User: The target is tRNA(adenine(34)) deaminase: MDHETYMRRCLELAREAGDRGDSPVGSLIVVAGRVVAEASEELPTGGAVTGHAEILAVQRAVDTLGGPDLSGGTLYTTAEPCFMCSYVIRQARIASVVYGRSTPLIGGITSSHPILIAADLDPWRPAPEVIGGVLEEECLALRKRSSGGR

The starting minibinder is: MREYELFYLPIRLGNRLRYFFIIIVGGNMYIFDFIETEDGVEKRVFSLGSEDEEEEEELLEIVEEFYERYRRRR

Here is the predicted structure of the unmutated complex.
Amino acid sequence: MDHETYMRRCLELAREAGDRGDSPVGSLIVVAGRVVAEASEELPTGGAVTGHAEILAVQRAVDTLGGPDLSGGTLYTTAEPCFMCSYVIRQARIASVVYGRSTPLIGGITSSHPILIAADLDPWRPAPEVIGGVLEEECLALRKRSSGGR
Amino acid sequence: MREYELFYLPIRLGNRLRYFFIIIVGGNMYIFDFIETEDGVEKRVFSLGSEDEEEEEELLEIVEEFYERYRRRR
């Protein structure tokens, strides 16, 4: 499986969120060549601050694998993880992040506070490898059709 | 203390409930990670930007007050 194949699945999850009136963001996590978790955004309709697709995917992967350490895992997501999601991704020790479109102002890679890639944030939780721009125009197109959210 | 922005996230990872507080003051970002365990709460602080130990100590007191209020309302 290549990055575009996984990102197209994330776009399907993002469309499901958008169809519900939530932000059109989808995420999944791959460990050892297998998808261990998928999530679509649950904000604003779900109402919980933890309803970001990235956070839900991490929680589900941890529950499925029976532990908080997702080393060797790759997170795919349609949107650049924000500050909160970036910290959670690092705490789960995810090795790689692949994202579609940027998240302005609060993105964990492209903002003035690049928490996802900061080398000296926590020496026990190294920064993941990061690839952005995968199917970026398709990810942007979904965001532009949304009535709100990220 | 200067004006600050605070972001707050209660999250369960596996069997542990954690409270992430992210505070941005000027050009500095502080992350307070309060990890609830069977024996109590482990508190961790990280910063990104210029070091300011006095500011960090002041923010820790604020975060501890928020944390205790949220615990009481659960």

Where do they meet?

Advisor: The binder lays a four-stranded sheet against target helices bearing I55, Q59, F83, M84, Y87, V88, Q91 and I115, bordered by loops bearing V49, H113, L121 and D122. All structures and outcomes here are computed predictions, not measurements. Each variant is compared with the parent, the best design so far.

User: Does I11A favour or disfavour binding?

Advisor: It is predicted to disfavour binding. In the binder's first strand, I11 rests against target I55, Q59 and V88. Alanine is probably too short to fill that space, and the variant has no reliable docked position. The parent stays.

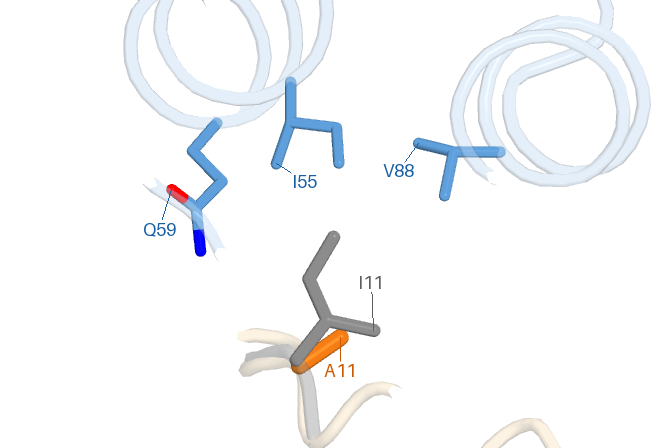
I11A overlaid on the parent's pose near target I55, Q59 and V88, with the old side chain gray, the new orange and the target blue. In every panel, a dashed line is a polar contact in that particular model; the discussion ignores those that don't recur across predictions.

User: Would D33N/L48V be a stronger or weaker candidate?

Advisor: Far weaker, by prediction, so it is dropped. Binder D33, in strand three, hydrogen-bonds to target Y87, while L48, in strand four, meets target I115 and A118. No dependable complex emerges. Either removing the charge or shortening the leucine could be responsible.

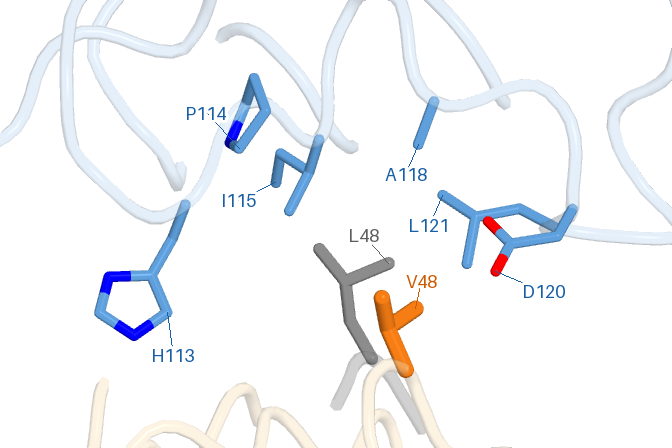
L48V beside target I115, A118 and L121.

User: Would F7Y/Y8F be a step backward?

Advisor: No, a predicted step forward, and it becomes the parent. Both first-strand residues only graze the target. The new Y7 brushes target F83 and I106 as well as M84, while F8 keeps M84 but leaves V49. Such faint contacts do not clearly explain the gain.

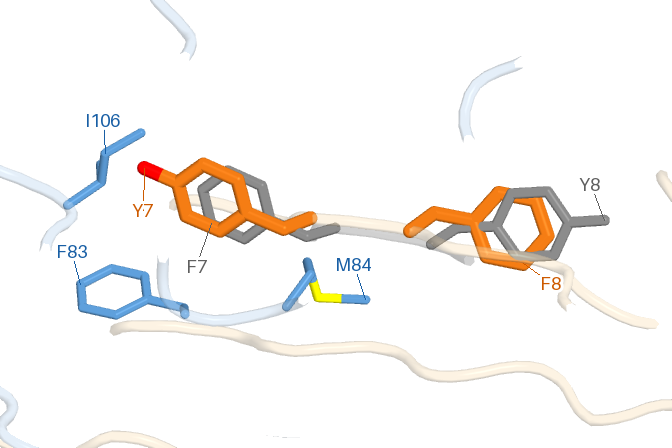
F7Y/Y8F near target F83, M84 and I106.

User: What would you expect L9N/Y70E to do to binding strength?

Advisor: Probably weaken it greatly, so the parent stays. Binder L9 sits against target V49, T50, I55 and M84, while Y70, in the binder's helix, makes no lasting contact. The variant cannot be placed reliably. A change away from the interface can still disturb a fold, so neither mutation can be singled out.

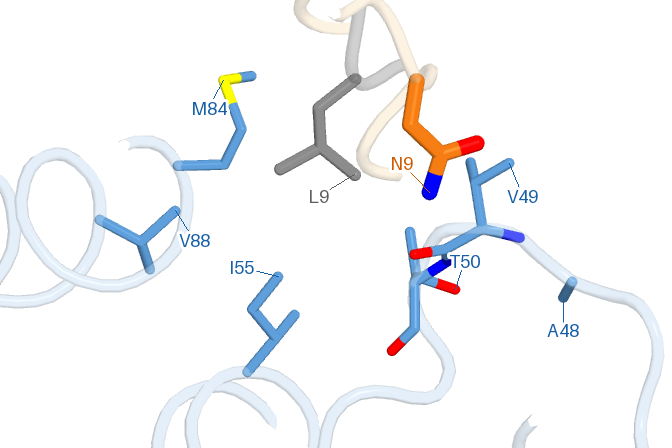
L9N overlaid on the parent's pose near target V49, T50, I55 and M84.

User: Does N28Q/M29Q make the binder less sticky?

Advisor: Yes, much less in the model, and it is set aside. In strand three, N28 skims target H113, and M29 nestles against F83, H113 and I115. No convincing pose remains. Polar glutamine plausibly suits this greasy patch poorly, though N28Q may contribute.

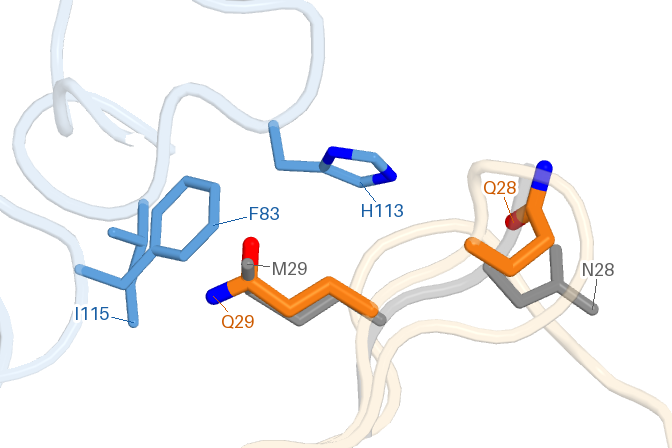
N28Q/M29Q overlaid on the parent's pose near target F83, H113 and I115.

User: How does R18H/F46L affect the bound state?

Advisor: It is predicted to destabilise it, so the parent stays. In strand two, H18 still touches target Q91 but lacks arginine's hydrogen bond. In strand four, L46 keeps phenylalanine's neighbours, target Y87, L121 and D122. Binder D33 also loses its bond to Y87, so the missing hydrogen bonds may account for the decline.

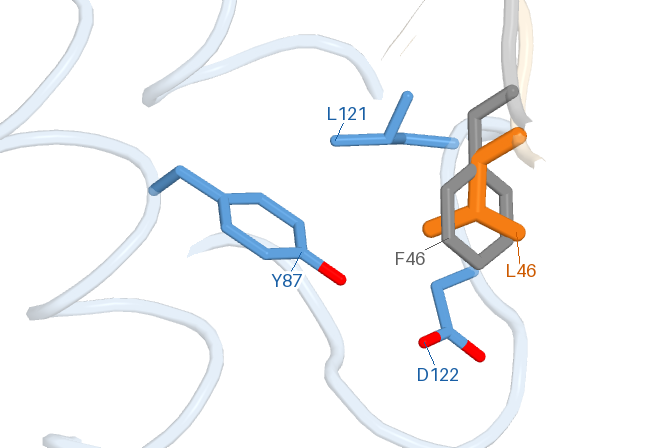
F46L beside target Y87, L121 and D122.

User: Does G27Y help or hinder binding?

Advisor: It is predicted to hinder it severely and is discarded. Binder G27 lies in a loop, just grazing target H113. With tyrosine there is no trustworthy pose, perhaps because the loop cannot accommodate a bulky ring.

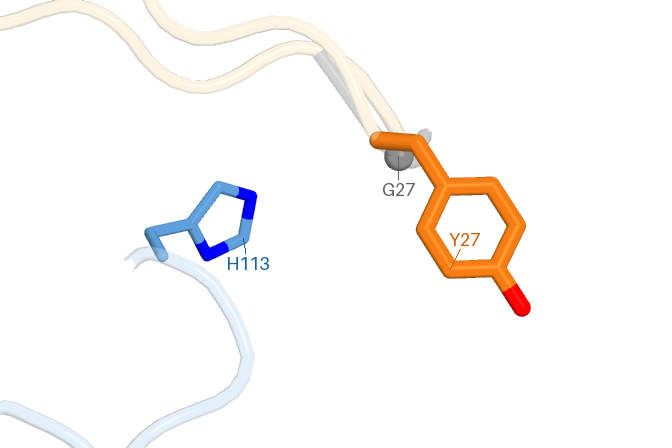
G27Y near target H113.

User: Is R12Q/I31K a stronger or weaker candidate?

Advisor: Much weaker, the prediction suggests, leaving the parent unchanged. Binder R12 bonds to target Q59 through its backbone, which glutamine could also do. Binder I31, in strand three, lies against target Y87, I115 and L121. Burying lysine's charge there is the likelier reason that docking becomes uncertain, though it is not tested alone.

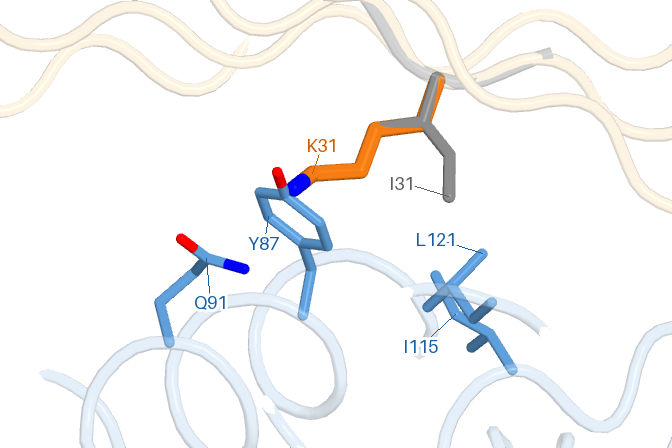
I31K overlaid on the parent's pose near target Y87, I115 and L121.

User: Would G27E set the binder back?

Advisor: No, it is a predicted advance and is carried forward. Glutamate only grazes target H113, as glycine does, so the contacts leave the gain unexplained. Evidently this loop position does not require glycine.

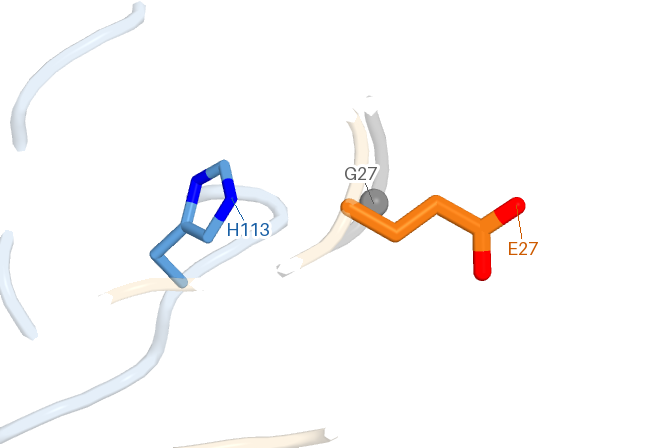
G27E near target H113.

User: What should I22T/I31A do to binding strength?

Advisor: It is expected to weaken it sharply and is not kept. Binder I22, in strand two, covers target F83 and M84, while I31 covers Y87, I115 and L121. Shrinking both probably strips away central hydrophobic packing, and no reliable complex is found.

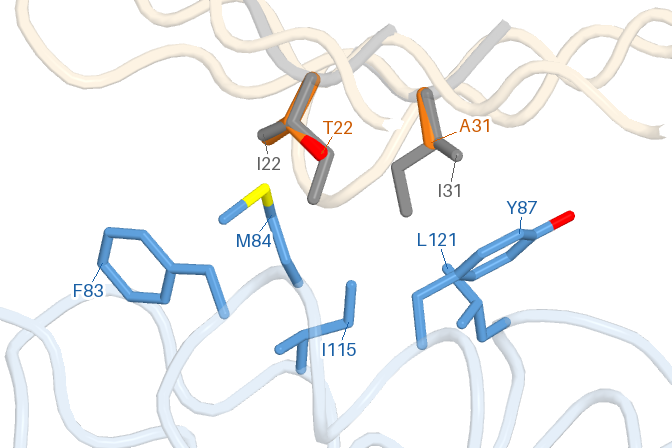
I22T/I31A overlaid on the parent's pose near target F83, M84, Y87, I115 and L121.

User: With K43L/R44K, does the binder lose stickiness?

Advisor: No, it is modelled as stickier and becomes the parent. In strand four, position 43 has no persistent target contact either way. K44 gains a hydrogen bond to target Q91, though it remains near the like-charged R125. Binder Y7 also settles onto target M84. Either contact may help, but the mutations' shares are unknown.

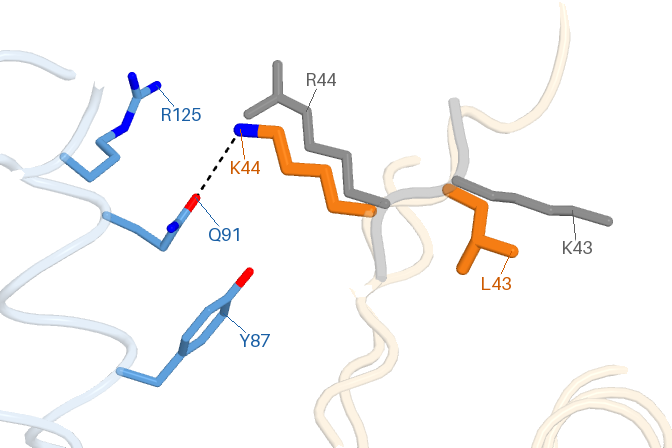
K43L/R44K with target Y87, Q91 and R125.

User: What is the impact of R18I/F46K on the bound state?

Advisor: Strong predicted destabilisation, so the parent stays. Binder I18 hardly reaches target Q91 and cannot make arginine's hydrogen bond. K46 swaps ring packing against target Y87 for a hydrogen bond. Binder K44 also loses its bond to Q91, and binder R16 approaches the positive target R125. The new bond apparently cannot offset these changes.

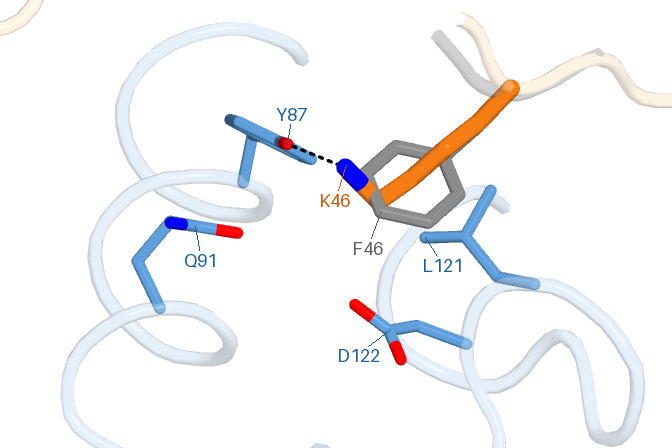
F46K among target Y87, Q91, L121 and D122.

User: Is L13N/F46D favourable for binding?

Advisor: It is predicted to be highly unfavourable and is dropped. Binder L13, in strand one, leans on target Q59, and F46 on Y87, L121 and D122. The variant has no credible pose. Aspartate removes the ring and may repel D122, although L13N could also matter.

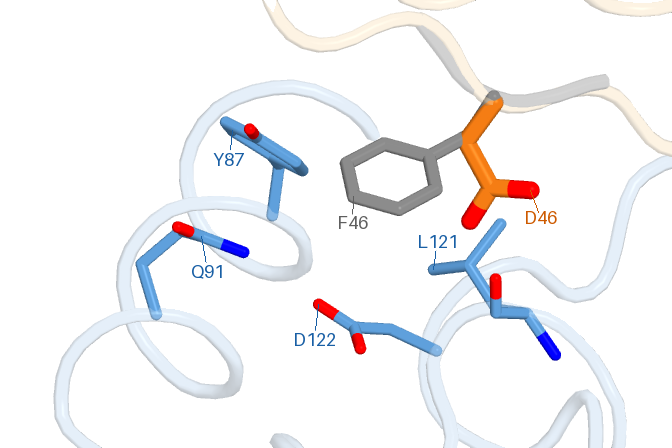
F46D overlaid on the parent's pose near target Y87, L121 and D122.

User: Would F46E make a stronger or weaker candidate?

Advisor: Weaker, as modelled, so F46 stays. Glutamate bonds to the backbone of target D122, and binder K44 gains a salt bridge to that residue. However, E46 brings its negative charge near D122 and loses Y87, while binder F20 loses target M84. This single mutation suggests that the ring's packing outweighs the added polar contacts.

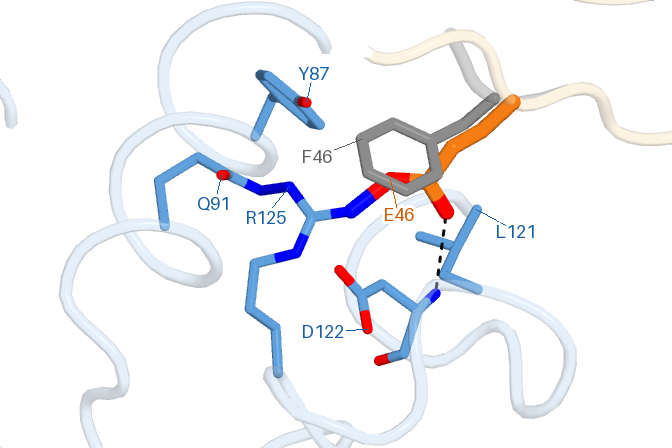
F46E among target Y87, L121, D122 and R125.

User: Is F8I/F46W a step backward?

Advisor: Yes, predicted binding worsens greatly, and the parent stays. Binder I8 only brushes target V49 and M84, much as F8 brushes M84. W46 keeps phenylalanine's partners, but binder I31 loses target L121. The larger ring may disturb neighbouring packing, though these small contact changes hardly explain so large a drop.

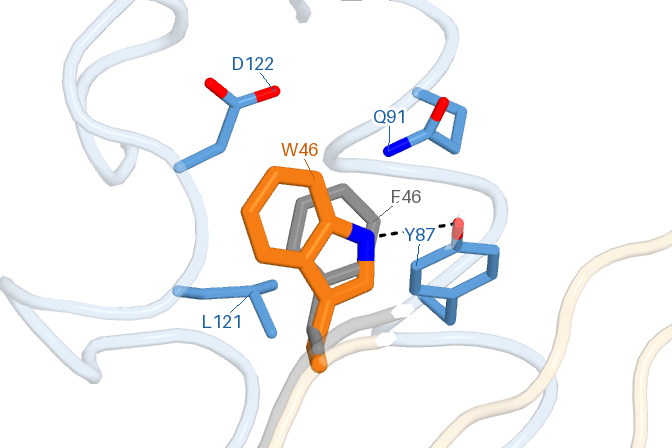
F46W beside target Y87, L121 and D122.

User: What would you expect from L9N/P10W?

Advisor: Probably stronger binding, and it becomes the parent. Binder N9 keeps leucine's contacts with target V49, I55 and M84 and adds a hydrogen bond to V49's backbone. W10 rests on target T50, whereas proline rests on V49. Nearby, binder Y7, F8 and I11 gain packing against target I106, V49 and V58, respectively. Replacing proline may let the strand settle differently. Since L9N fares badly alongside Y70E, its value may depend on context.

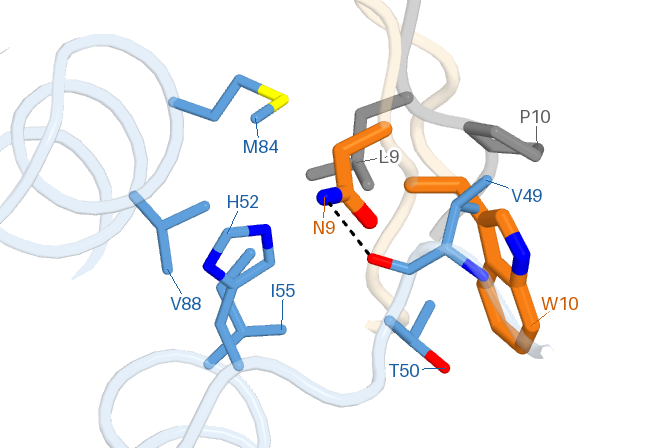
L9N/P10W near target V49, T50, I55 and M84.

User: Does M29L make the binder less sticky?

Advisor: No, about equally sticky by prediction, so M29 is retained. Leucine keeps target H113 and I115 but loses F83, and binder G26 loses its backbone bond to H113. Another hydrophobic side chain seems adequate here.

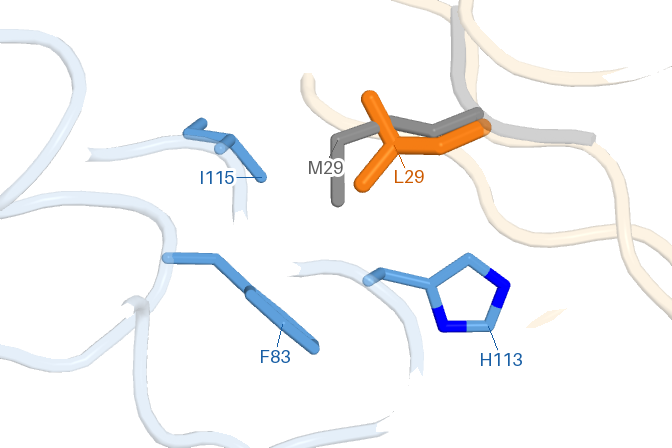
M29L beside target F83, H113 and I115.

User: Which design is best overall?

Advisor: The one carrying F7Y/Y8F/L9N/P10W/G27E/K43L/R44K. It has a confidently modelled interface and is predicted to bind far better than the start, although K44's bond to target Q91 does not persist.

Its sequence is: MREYELYFNWIRLGNRLRYFFIIIVGENMYIFDFIETEDGVELKVFSLGSEDEEEEEELLEIVEEFYERYRRRR

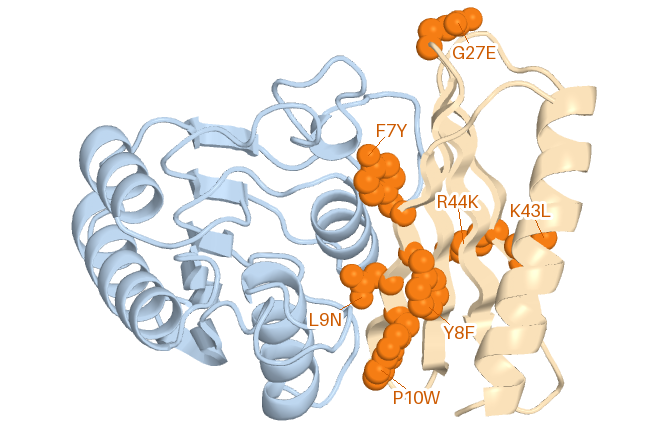
The final complex, with the target pale blue, the binder pale orange and side chains that differ from the start as orange spheres.

User: What does this target want from a binder?

Advisor: The predictions favour a hydrophobic sheet face. Binder I11 covers target V58, Q59 and V88, while F20, I22, I24, I31 and L48 spread across F83, M84, Y87, I115 and L121. Position 46 does best with phenylalanine, and position 29 accepts methionine or leucine.

Around that core, they favour keeping hydrogen bonds from binder R18 to target Q91, D33 to Y87, and N9 to V49's backbone, with N9 accompanied by W10. The gains come at the margins, in the first strand, at loop position 27 and at positions 43 and 44.

They argue against shrinking the core side chains, putting charges at 31 or 46, or placing tyrosine at 27. Much of this rests on paired mutations, so the clearest individual evidence concerns I11, F46 and positions 27 and 29.